The starting design was a 66-residue helical minibinder with this sequence: GLTAQQKEDMRSVFRIIEAMAAYGYEEGERIQNGLPEEAKRNFMAIKDAVMFFDTMEELEAYLAAN

It sat against a largely helical surface of its target, a transcription regulator PadR N-terminal domain-containing protein: MEATQLLKGVLDAAVLAVVQREDGYGYDVVRRLREAGLEEVGDASVYGTLRRLYAAGALSTYVVPSDDGPHRKYYSVTPSGEQVLEQQREDWRSFSSIITALITPGAGHDTTVGAPRPAAAKGAGA

Computed backbone of the complex, before any changes:
Amino acid sequence: MEATQLLKGVLDAAVLAVVQREDGYGYDVVRRLREAGLEEVGDASVYGTLRRLYAAGALSTYVVPSDDGPHRKYYSVTPSGEQVLEQQREDWRSFSSIITALITPGAGHDTTVGAPRPAAAKGAGA
Amino acid sequence: GLTAQQKEDMRSVFRIIEAMAAYGYEEGERIQNGLPEEAKRNFMAIKDAVMFFDTMEELEAYLAAN
Repeated sequence: MEATQLLKGVLDAAVLAVVQREDGYGYDVVRRLREAGLEEVGDASVYGTLRRLYAAGALSTYVVPSDDGPHRKYYSVTPSGEQVLEQQREDWRSFSSIITALITPGAGHDTTVGAPRPAAAKGAGA
Repeated sequence: GLTAQQKEDMRSVFRIIEAMAAYGYEEGERIQNGLPEEAKRNFMAIKDAVMFFDTMEELEAYLAAN
């Protein structure tokens, strides 16, 4: 499974975080996500996320005029967007702890206390 | 001015971005993966220029003037 499949549900947070660190237009955001390690993130997904977050009020925009080429629309995080990002950080922390416990051998599954462990039972876990 | 093909390319890219915004990751990825190779190249070349326009109405006004 490629890293882009793991991005489902968290791409909004990743985009907000990149823009919170430094305003940028679509190209900047894609580049920064890839530099952070999401090298296969799709451009259309990022550009769609920017538009969705703008429509939701989590981002605002301003125009940077250019004499040499098209004007660029830059994105900035609004106060509402900062609140959304903070909530998504908390949600990710909780979710990732649960997933890690389920899929990491011994982390959450193997902490049996005082009982013989049969072969892996049906239930939580890999 | 812009050629008729360039105008249609801008409309197509705008619609792809709108679909990604509206339908989420899985549907947007399906749309992008179904594009012809030339359409993928056009998307990559003009996506930042297209993002200047917030609505199709704004884009159409620009295209009518150019």

All structures here were predicted, and every statement about binding rests on computed assessments of them rather than on measurement.

On the binder's first helix, Ile17, Met20 and Ala21 lay along the target helix carrying Ala44, Tyr47 and Arg51. On the second, Tyr25 and Glu26 reached target Lys8. The third helix and the following loop ran from target Asp43 past Tyr47 to Lys73. Each trial mutated the best design so far, called the parent.

Trial 1 made Asp54Gln in that loop, where the aspartate formed a salt bridge with target Lys73, rested against Tyr54 and hydrogen-bonded through its backbone to Arg51. The variant was predicted to bind more weakly and was dropped. It could not be placed reliably, but removing the charge opposite the lysine may have loosened this end of the interface.

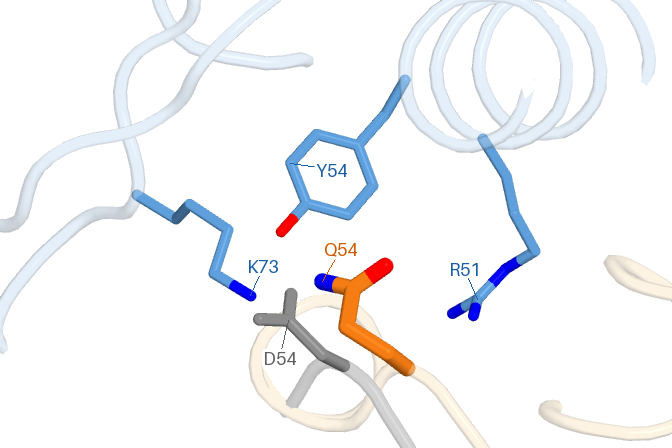
Asp54Gln beside target Arg51, Tyr54 and Lys73, with the old side chain gray, the new one orange and target residues blue. Dashes in these pictures mark polar contacts in a single prediction; the text goes by what most predictions agree on, which may be fewer bonds.

Trial 2 tested Phe52Leu. The phenylalanine touched target Val63 and His71, and its backbone bonded to Lys73. Predicted to bind more tightly, this design became the parent. Leucine kept those contacts and also packed against target Arg72 and Lys73, suggesting that a smaller, branched side chain fitted the strands better.

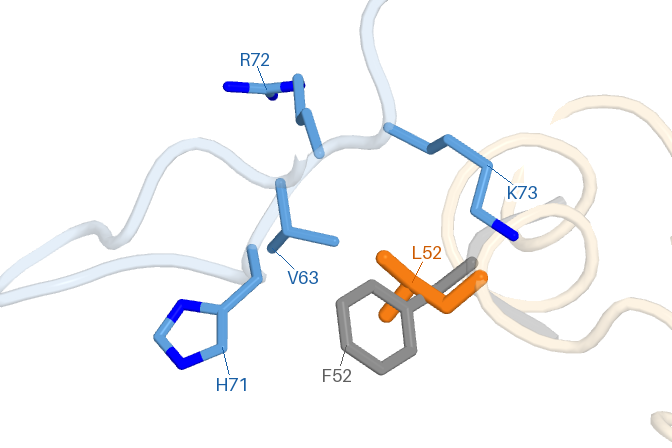
Phe52Leu among target Val63, His71, Arg72 and Lys73.

In trial 3, Met51Gly removed a side chain lying against target Tyr47 and Tyr75. The mutant was predicted to bind far more weakly, and its position was uncertain. Glycine probably left a gap beside the two rings and may also have destabilized the binder's helix.

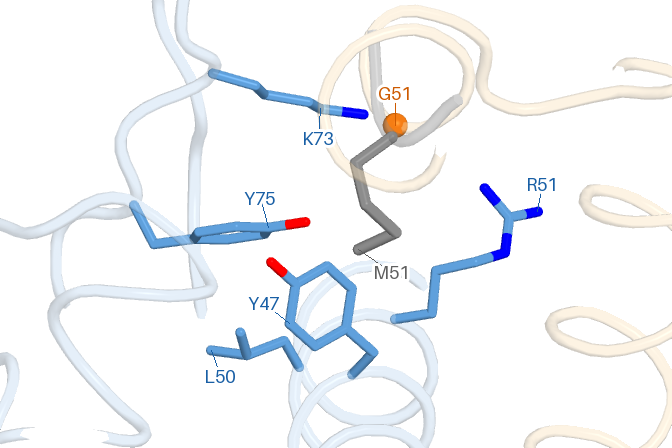
Met51Gly with target Tyr47, Leu50, Arg51, Lys73 and Tyr75.

Trial 4 combined Glu18Ser+Asp48Leu+Phe53Leu+Asp54Leu. Binder Glu18 and Asp54 paired with target Arg51 and Lys73, respectively, Asp48 hydrogen-bonded to target Tyr47, and the Phe53 backbone bonded to target Arg51. Much weaker binding was predicted, with no dependable pose. Losing three acidic groups with polar partners was a plausible cause, though their shares could not be separated.

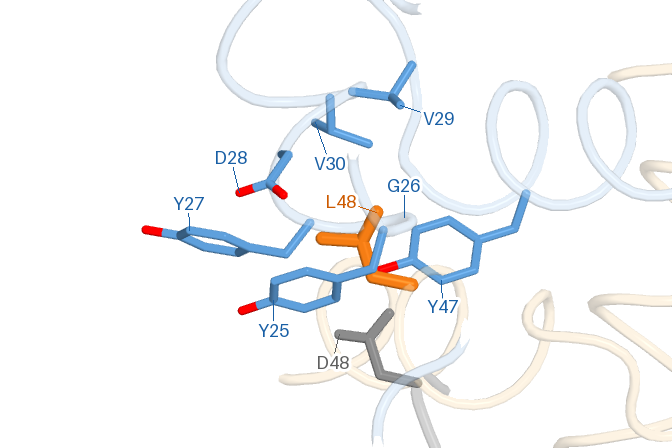
Asp48Leu laid onto the parent's pose, near target Tyr25, Tyr27 and Tyr47.

Trial 5 introduced Met44Ala+Lys47Arg+Asp54Gln. Binder Met44 and Lys47 both touched target Asp43, the lysine also met target Tyr47, and Asp54 retained its salt bridge. This set was predicted to bind far more weakly and had no clear placement. Asp54Gln had been unfavorable alone and likely contributed.

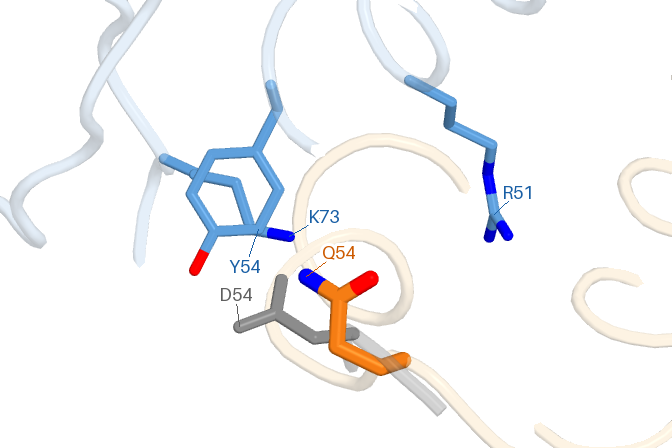
Asp54Gln near target Arg51, Tyr54 and Lys73.

Trial 6 placed Met20Tyr on the first helix, where methionine covered target Ala44 and Ser45. Predicted binding was about the same, so the parent stayed. Tyrosine kept that packing and added a backbone hydrogen bond to target Arg52, perhaps offset by contacts lost at binder Glu26, Glu29 and Gln32.

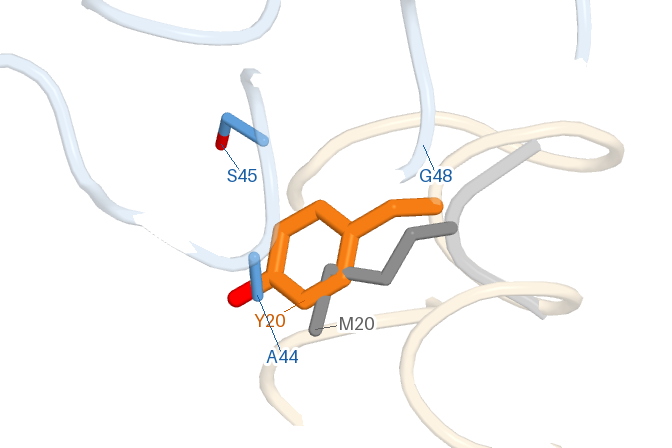
Met20Tyr over target Ala44, Ser45 and Gly48.

Trial 7, Glu18Trp, replaced a salt-bridge partner of target Arg51. The resulting design was predicted to bind more weakly. Tryptophan packed against the arginine, while binder Ala21 lost its bond to target Arg52 and other contacts shifted. An aromatic ring apparently did not make up for the charge pair.

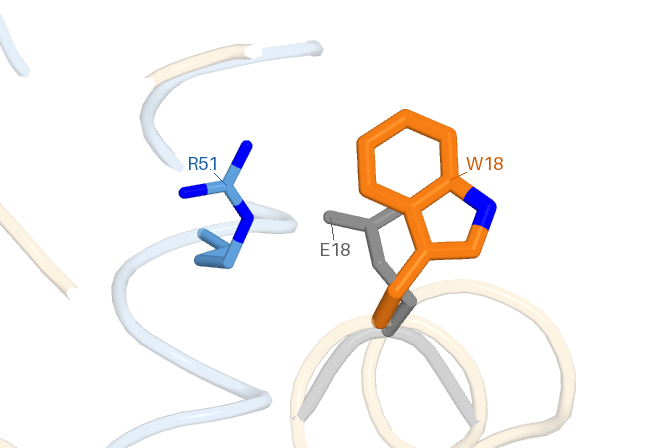
Glu18Trp next to target Arg51.

Trial 8 made Tyr25Leu+Glu26Asp+Asp48Glu. Binder Tyr25 touched target Thr4, Leu11 and Ser45, Glu26 paired with target Lys8, and Asp48 sat against target Tyr25 and Tyr47. The prediction was for far weaker binding, without a trustworthy pose. Since every charge was preserved, side-chain size or reach probably mattered, although the responsible position remained unknown.

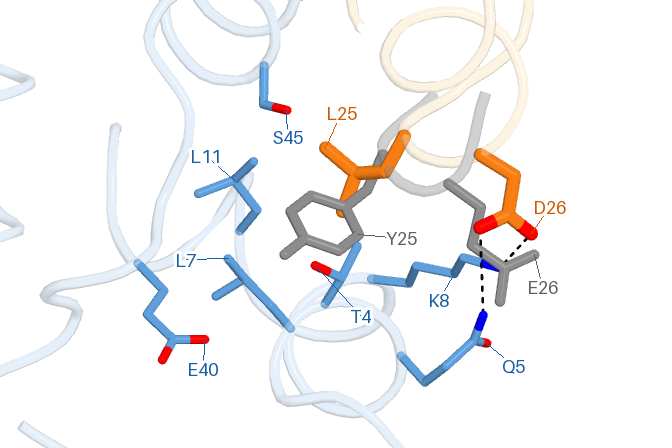
Tyr25Leu and Glu26Asp near target Thr4, Lys8, Leu11 and Ser45.

Trial 9 isolated Glu26Asp, shortening the partner of target Lys8. The variant was predicted to bind about as tightly as the parent and was not kept. Aspartate gave up the salt bridge and hydrogen-bonded to target Thr4 instead. This tolerance pointed toward binder position 25 or 48 as the trouble in trial 8.

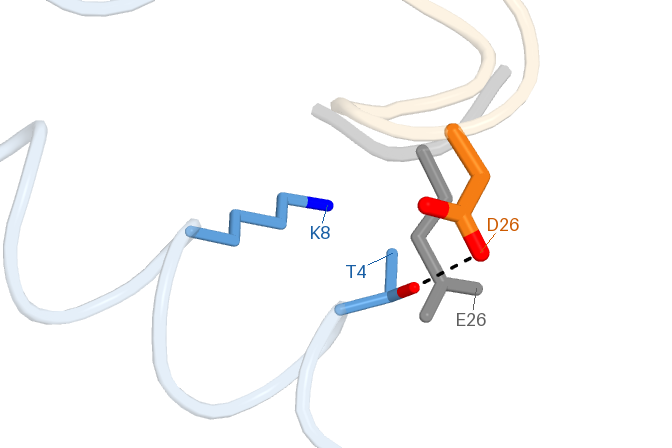
Glu26Asp with target Thr4 and Lys8.

Trial 10 brought together Ala21Thr+Gly24Leu+Met44Lys+Asp48Met. Binder Ala21 sat against target Gly48 and Arg51, Gly24 grazed target Arg52, Met44 touched target Asp43, and Asp48 bonded to target Tyr47. The combination was predicted to bind far more weakly. No reliable arrangement emerged, leaving crowding at position 21 and loss of the aspartate's hydrogen bond as possible explanations.

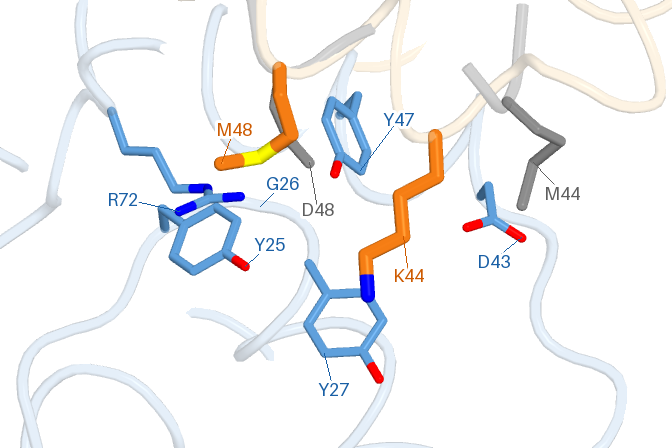
Asp48Met and Met44Lys laid onto the parent's pose, near target Tyr25, Tyr27, Asp43 and Tyr47.

Trial 11 tested Pro36Thr+Met44Phe+Lys47Ala. Binder Pro36 lay in a loop without a consistent target contact, Met44 touched target Asp43, and Lys47 touched target Asp43 and Tyr47. The design was predicted to bind more tightly, and all three mutations were carried forward. Phe44 spread across target Tyr27, Val30, Asp43 and Tyr47, while Ala47 stayed against target Tyr47, which binder Phe43 now also reached. Thr36 found no partner. Fuller nonpolar packing may have outweighed a few contacts lost elsewhere, but no mutation was tested alone.

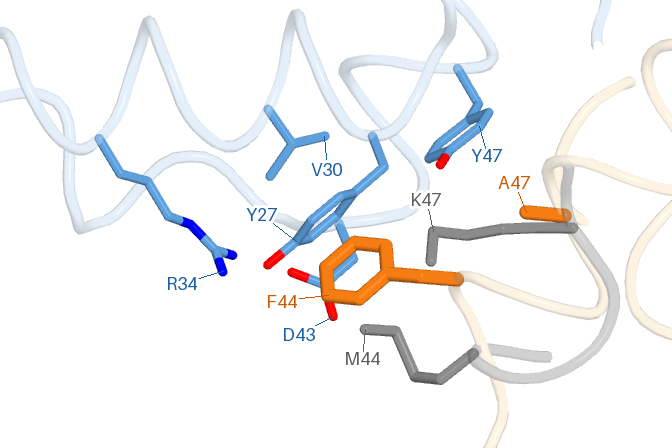
Met44Phe and Lys47Ala with target Tyr27, Val30, Asp43 and Tyr47.

In trial 12, Met20Leu+Ala21Tyr+Gln32Val changed the methionine over target Ala44 and Ser45, the alanine against target Gly48, and a glutamine skimming target Asp43 and Ala44. It was predicted to bind far more weakly than the new parent. Leu20 kept the methionine's contacts and Val32 remained marginal, but Tyr21 lay on target Arg51 and Arg52 instead of Gly48. A bulky ring may have prevented the close helix approach that alanine opposite glycine allows.

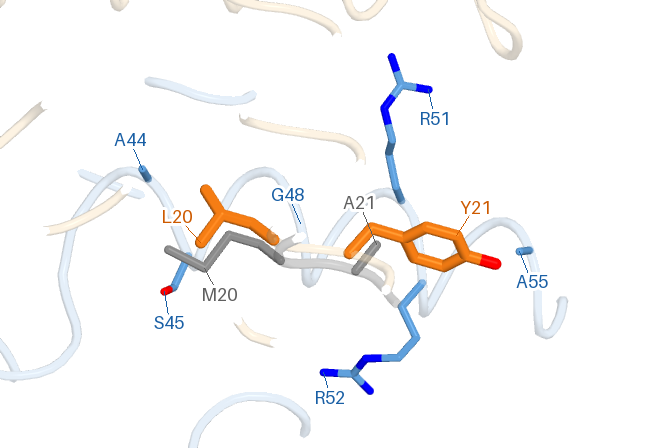
Met20Leu and Ala21Tyr along target Ala44, Ser45, Gly48, Arg51 and Arg52.

Trial 13 made Ile16Thr+Met20Tyr+Phe53Met+Asp54Glu. Binder Ile16 brushed target Ala44, Met20 covered target Ala44 and Ser45, the Phe53 backbone bonded to target Arg51, and Asp54 paired with target Lys73. Tighter binding was predicted, making this the parent. Glu54 kept the salt bridge and added packing and a hydrogen bond with target Tyr54, while Tyr20 gained a backbone bond to target Arg52. Thr16 and Met53 behaved like their predecessors, and binder Glu18 regained its pairing with target Arg51. Glutamate's longer reach plausibly helped, since Met20Tyr alone had been neutral in an earlier parent, but its effect was not isolated.

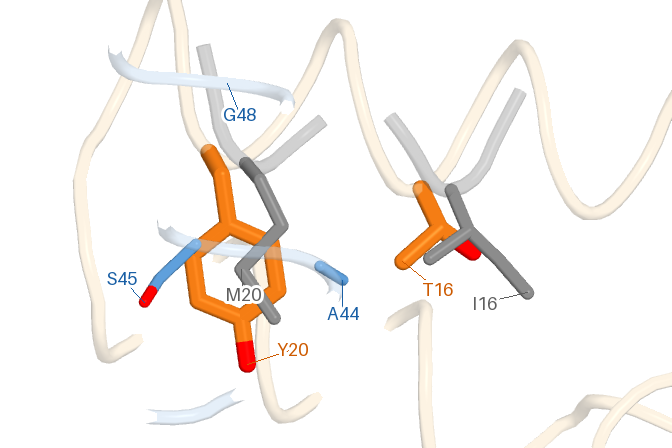
Met20Tyr and Ile16Thr near target Ala44, Ser45 and Gly48.

Trial 14, Ile17Trp+Phe43Ile+Asp48Met+Met51His, altered four residues that all touched target Tyr47. Asp48 also hydrogen-bonded to that tyrosine and to the backbone of target Tyr27. The variant was predicted to bind far more weakly and could not be positioned with confidence. Reshaping so much of the tyrosine's surroundings probably disrupted the center of the interface.

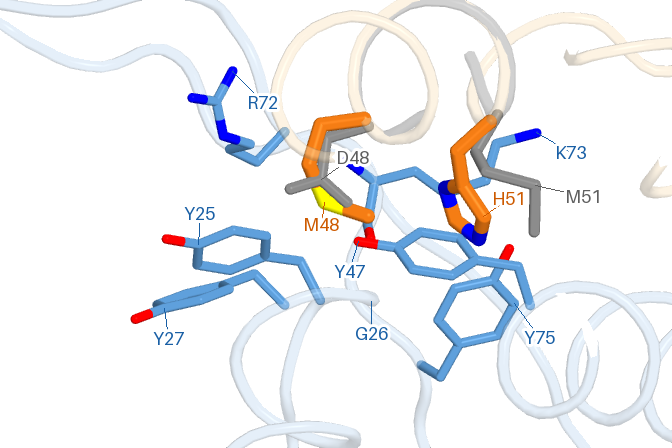
Asp48Met and Met51His laid onto the parent's pose, near target Tyr25, Tyr27, Tyr47, Lys73 and Tyr75.

Trial 15 introduced Phe44Ile+Ala47Trp+Met51Glu+Met53Tyr. The first three residues lay against target Tyr47, and both methionines contacted target Arg51. Predicted binding was much weaker. Ile44 reached only target Asp43, Trp47 met target Tyr47 and Arg51, Glu51 hydrogen-bonded to target Tyr75 and the Gly26 backbone, and Tyr53 kept its backbone bond. Binder Asp48 lost its hydrogen bond to target Tyr47, suggesting that the added bulk or a second nearby acid had displaced it.

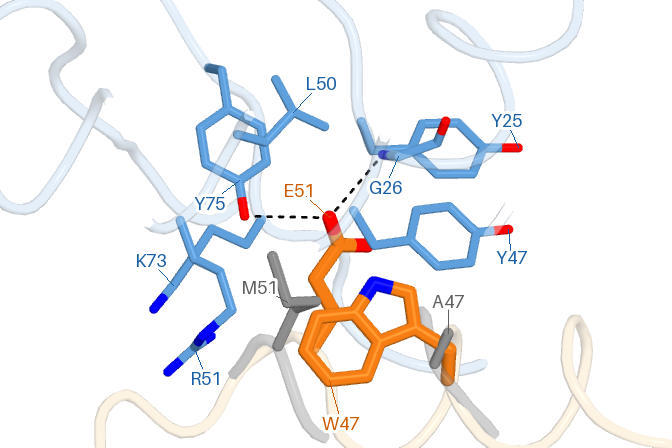
Met51Glu and Ala47Trp with target Gly26, Tyr47, Arg51 and Tyr75.

Trial 16 combined Ala4Arg+Glu26Asp+Glu38Ser+Ala61Arg. Of these binder residues, only Glu26 had a steady partner, target Met1. Predicted binding was essentially unchanged, and the parent was retained. Asp26 formed a salt bridge with target Lys8, while the other three still made no lasting contact. A charge pair at this edge seemed to count for little.

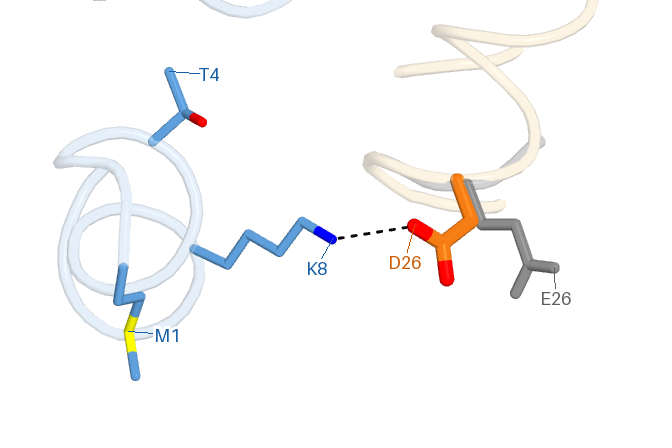
Glu26Asp near target Met1, Thr4 and Lys8.

Trial 17 tested Tyr20Met+Glu26Asp+Phe44Pro+Ala47Gly. Binder Tyr20 covered target Ala44 and Ser45, Glu26 touched target Met1, Phe44 spanned the patch around target Val30, and Ala47 met target Tyr47. This variant was predicted to bind more weakly. Met20 kept the tyrosine's contacts, Asp26 had no steady partner, and Gly47 scarcely reached the target. Pro44 retained target Tyr27 and Asp43 and made a backbone bond to Tyr47. Thinner packing, or proline and glycine together in one helix, could have been responsible.

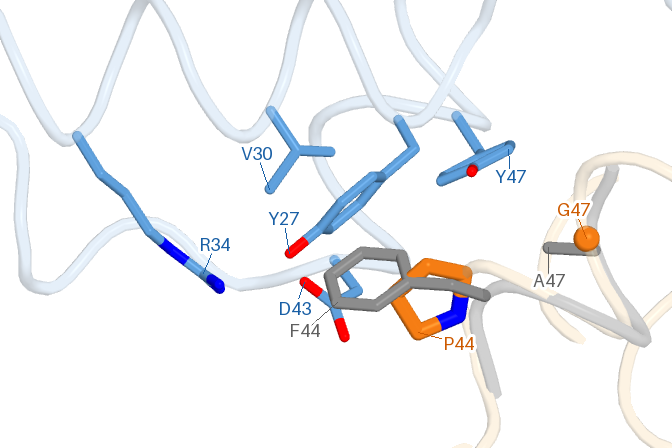
Phe44Pro and Ala47Gly with target Tyr27, Val30, Asp43 and Tyr47.

Trial 18 made Glu26Asp+Arg41Glu+Phe44Pro, again changing the contacts with target Met1 and the Val30 patch, along with an arginine that had no regular partner. It was predicted to bind about as tightly as the parent, which stayed in place. Asp26 grazed target Lys8, and Pro44 touched target Asp43 and bonded through its backbone to Tyr47. New packing by binder Ala21 and Tyr25 may have compensated for the missing ring. The comparison cast suspicion on Ala47Gly or Tyr20Met in trial 17.

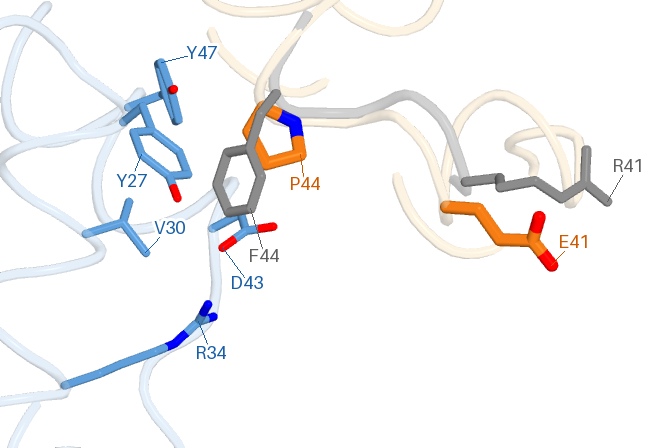
Phe44Pro and Arg41Glu with target Tyr27, Val30, Arg34, Asp43 and Tyr47.

In trial 19, Glu54Phe replaced the glutamate that paired with target Lys73 and hydrogen-bonded to target Tyr54. Predicted binding held roughly level, and the mutation was not adopted. Phenylalanine packed against target Tyr54 and made a backbone bond to Arg51, while binder Ala21 and Tyr23 gained bonds to target Arg52. These contacts apparently substituted for the salt bridge, as glutamine in trial 1 had not.

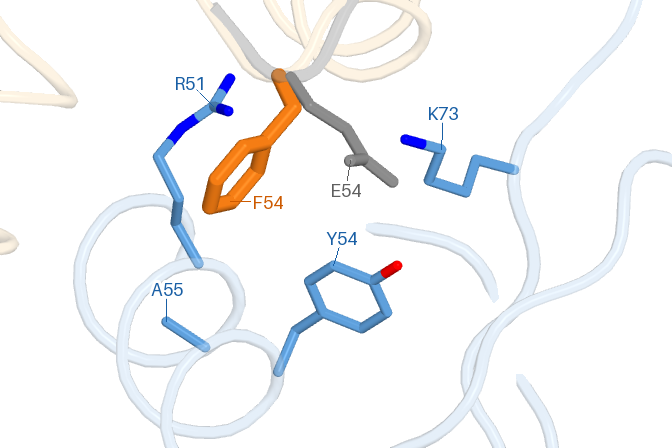
Glu54Phe beside target Arg51, Tyr54, Ala55 and Lys73.

The best design overall came from trial 13: GLTAQQKEDMRSVFRTIEAYAAYGYEEGERIQNGLTEEAKRNFFAIADAVMLMETMEELEAYLAAN

It carried Ile16Thr+Met20Tyr+Pro36Thr+Met44Phe+Lys47Ala+Phe52Leu+Phe53Met+Asp54Glu, had a confidently modelled interface, and was predicted to bind far more tightly than the starting design.

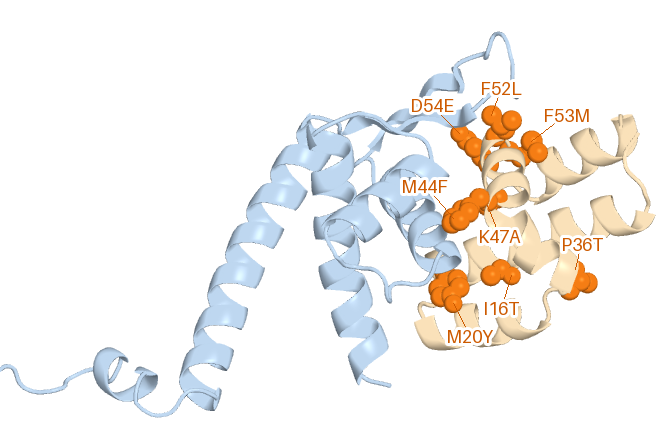
The final complex, with the target pale blue, the binder pale orange and side chains that differ from the start as orange spheres.

Taken together, the predictions favored a binder that surrounded target Tyr47 with nonpolar side chains, here Ile17, Phe43, Phe44, Ala47 and Met51, and hydrogen-bonded to it through Asp48. The evidence was most direct for Met51, whereas position 44 also tolerated proline. Every replacement of Asp48 accompanied much weaker predicted binding, though always alongside other mutations. Around this center, the predictions favored leucine at binder position 52 against the target's strands, an acid at 18 facing target Arg51, and probably a small residue at 21 opposite target Gly48. Position 54 suited either an acid for target Lys73 or an aromatic ring for target Tyr54, while 20 accepted methionine or tyrosine and 26 either acid. The changes to avoid were glycine at 51, tryptophan at 18 and glutamine at 54 and, less certainly, polar residues at 51, bulk at 21, and either tryptophan or glycine at 47.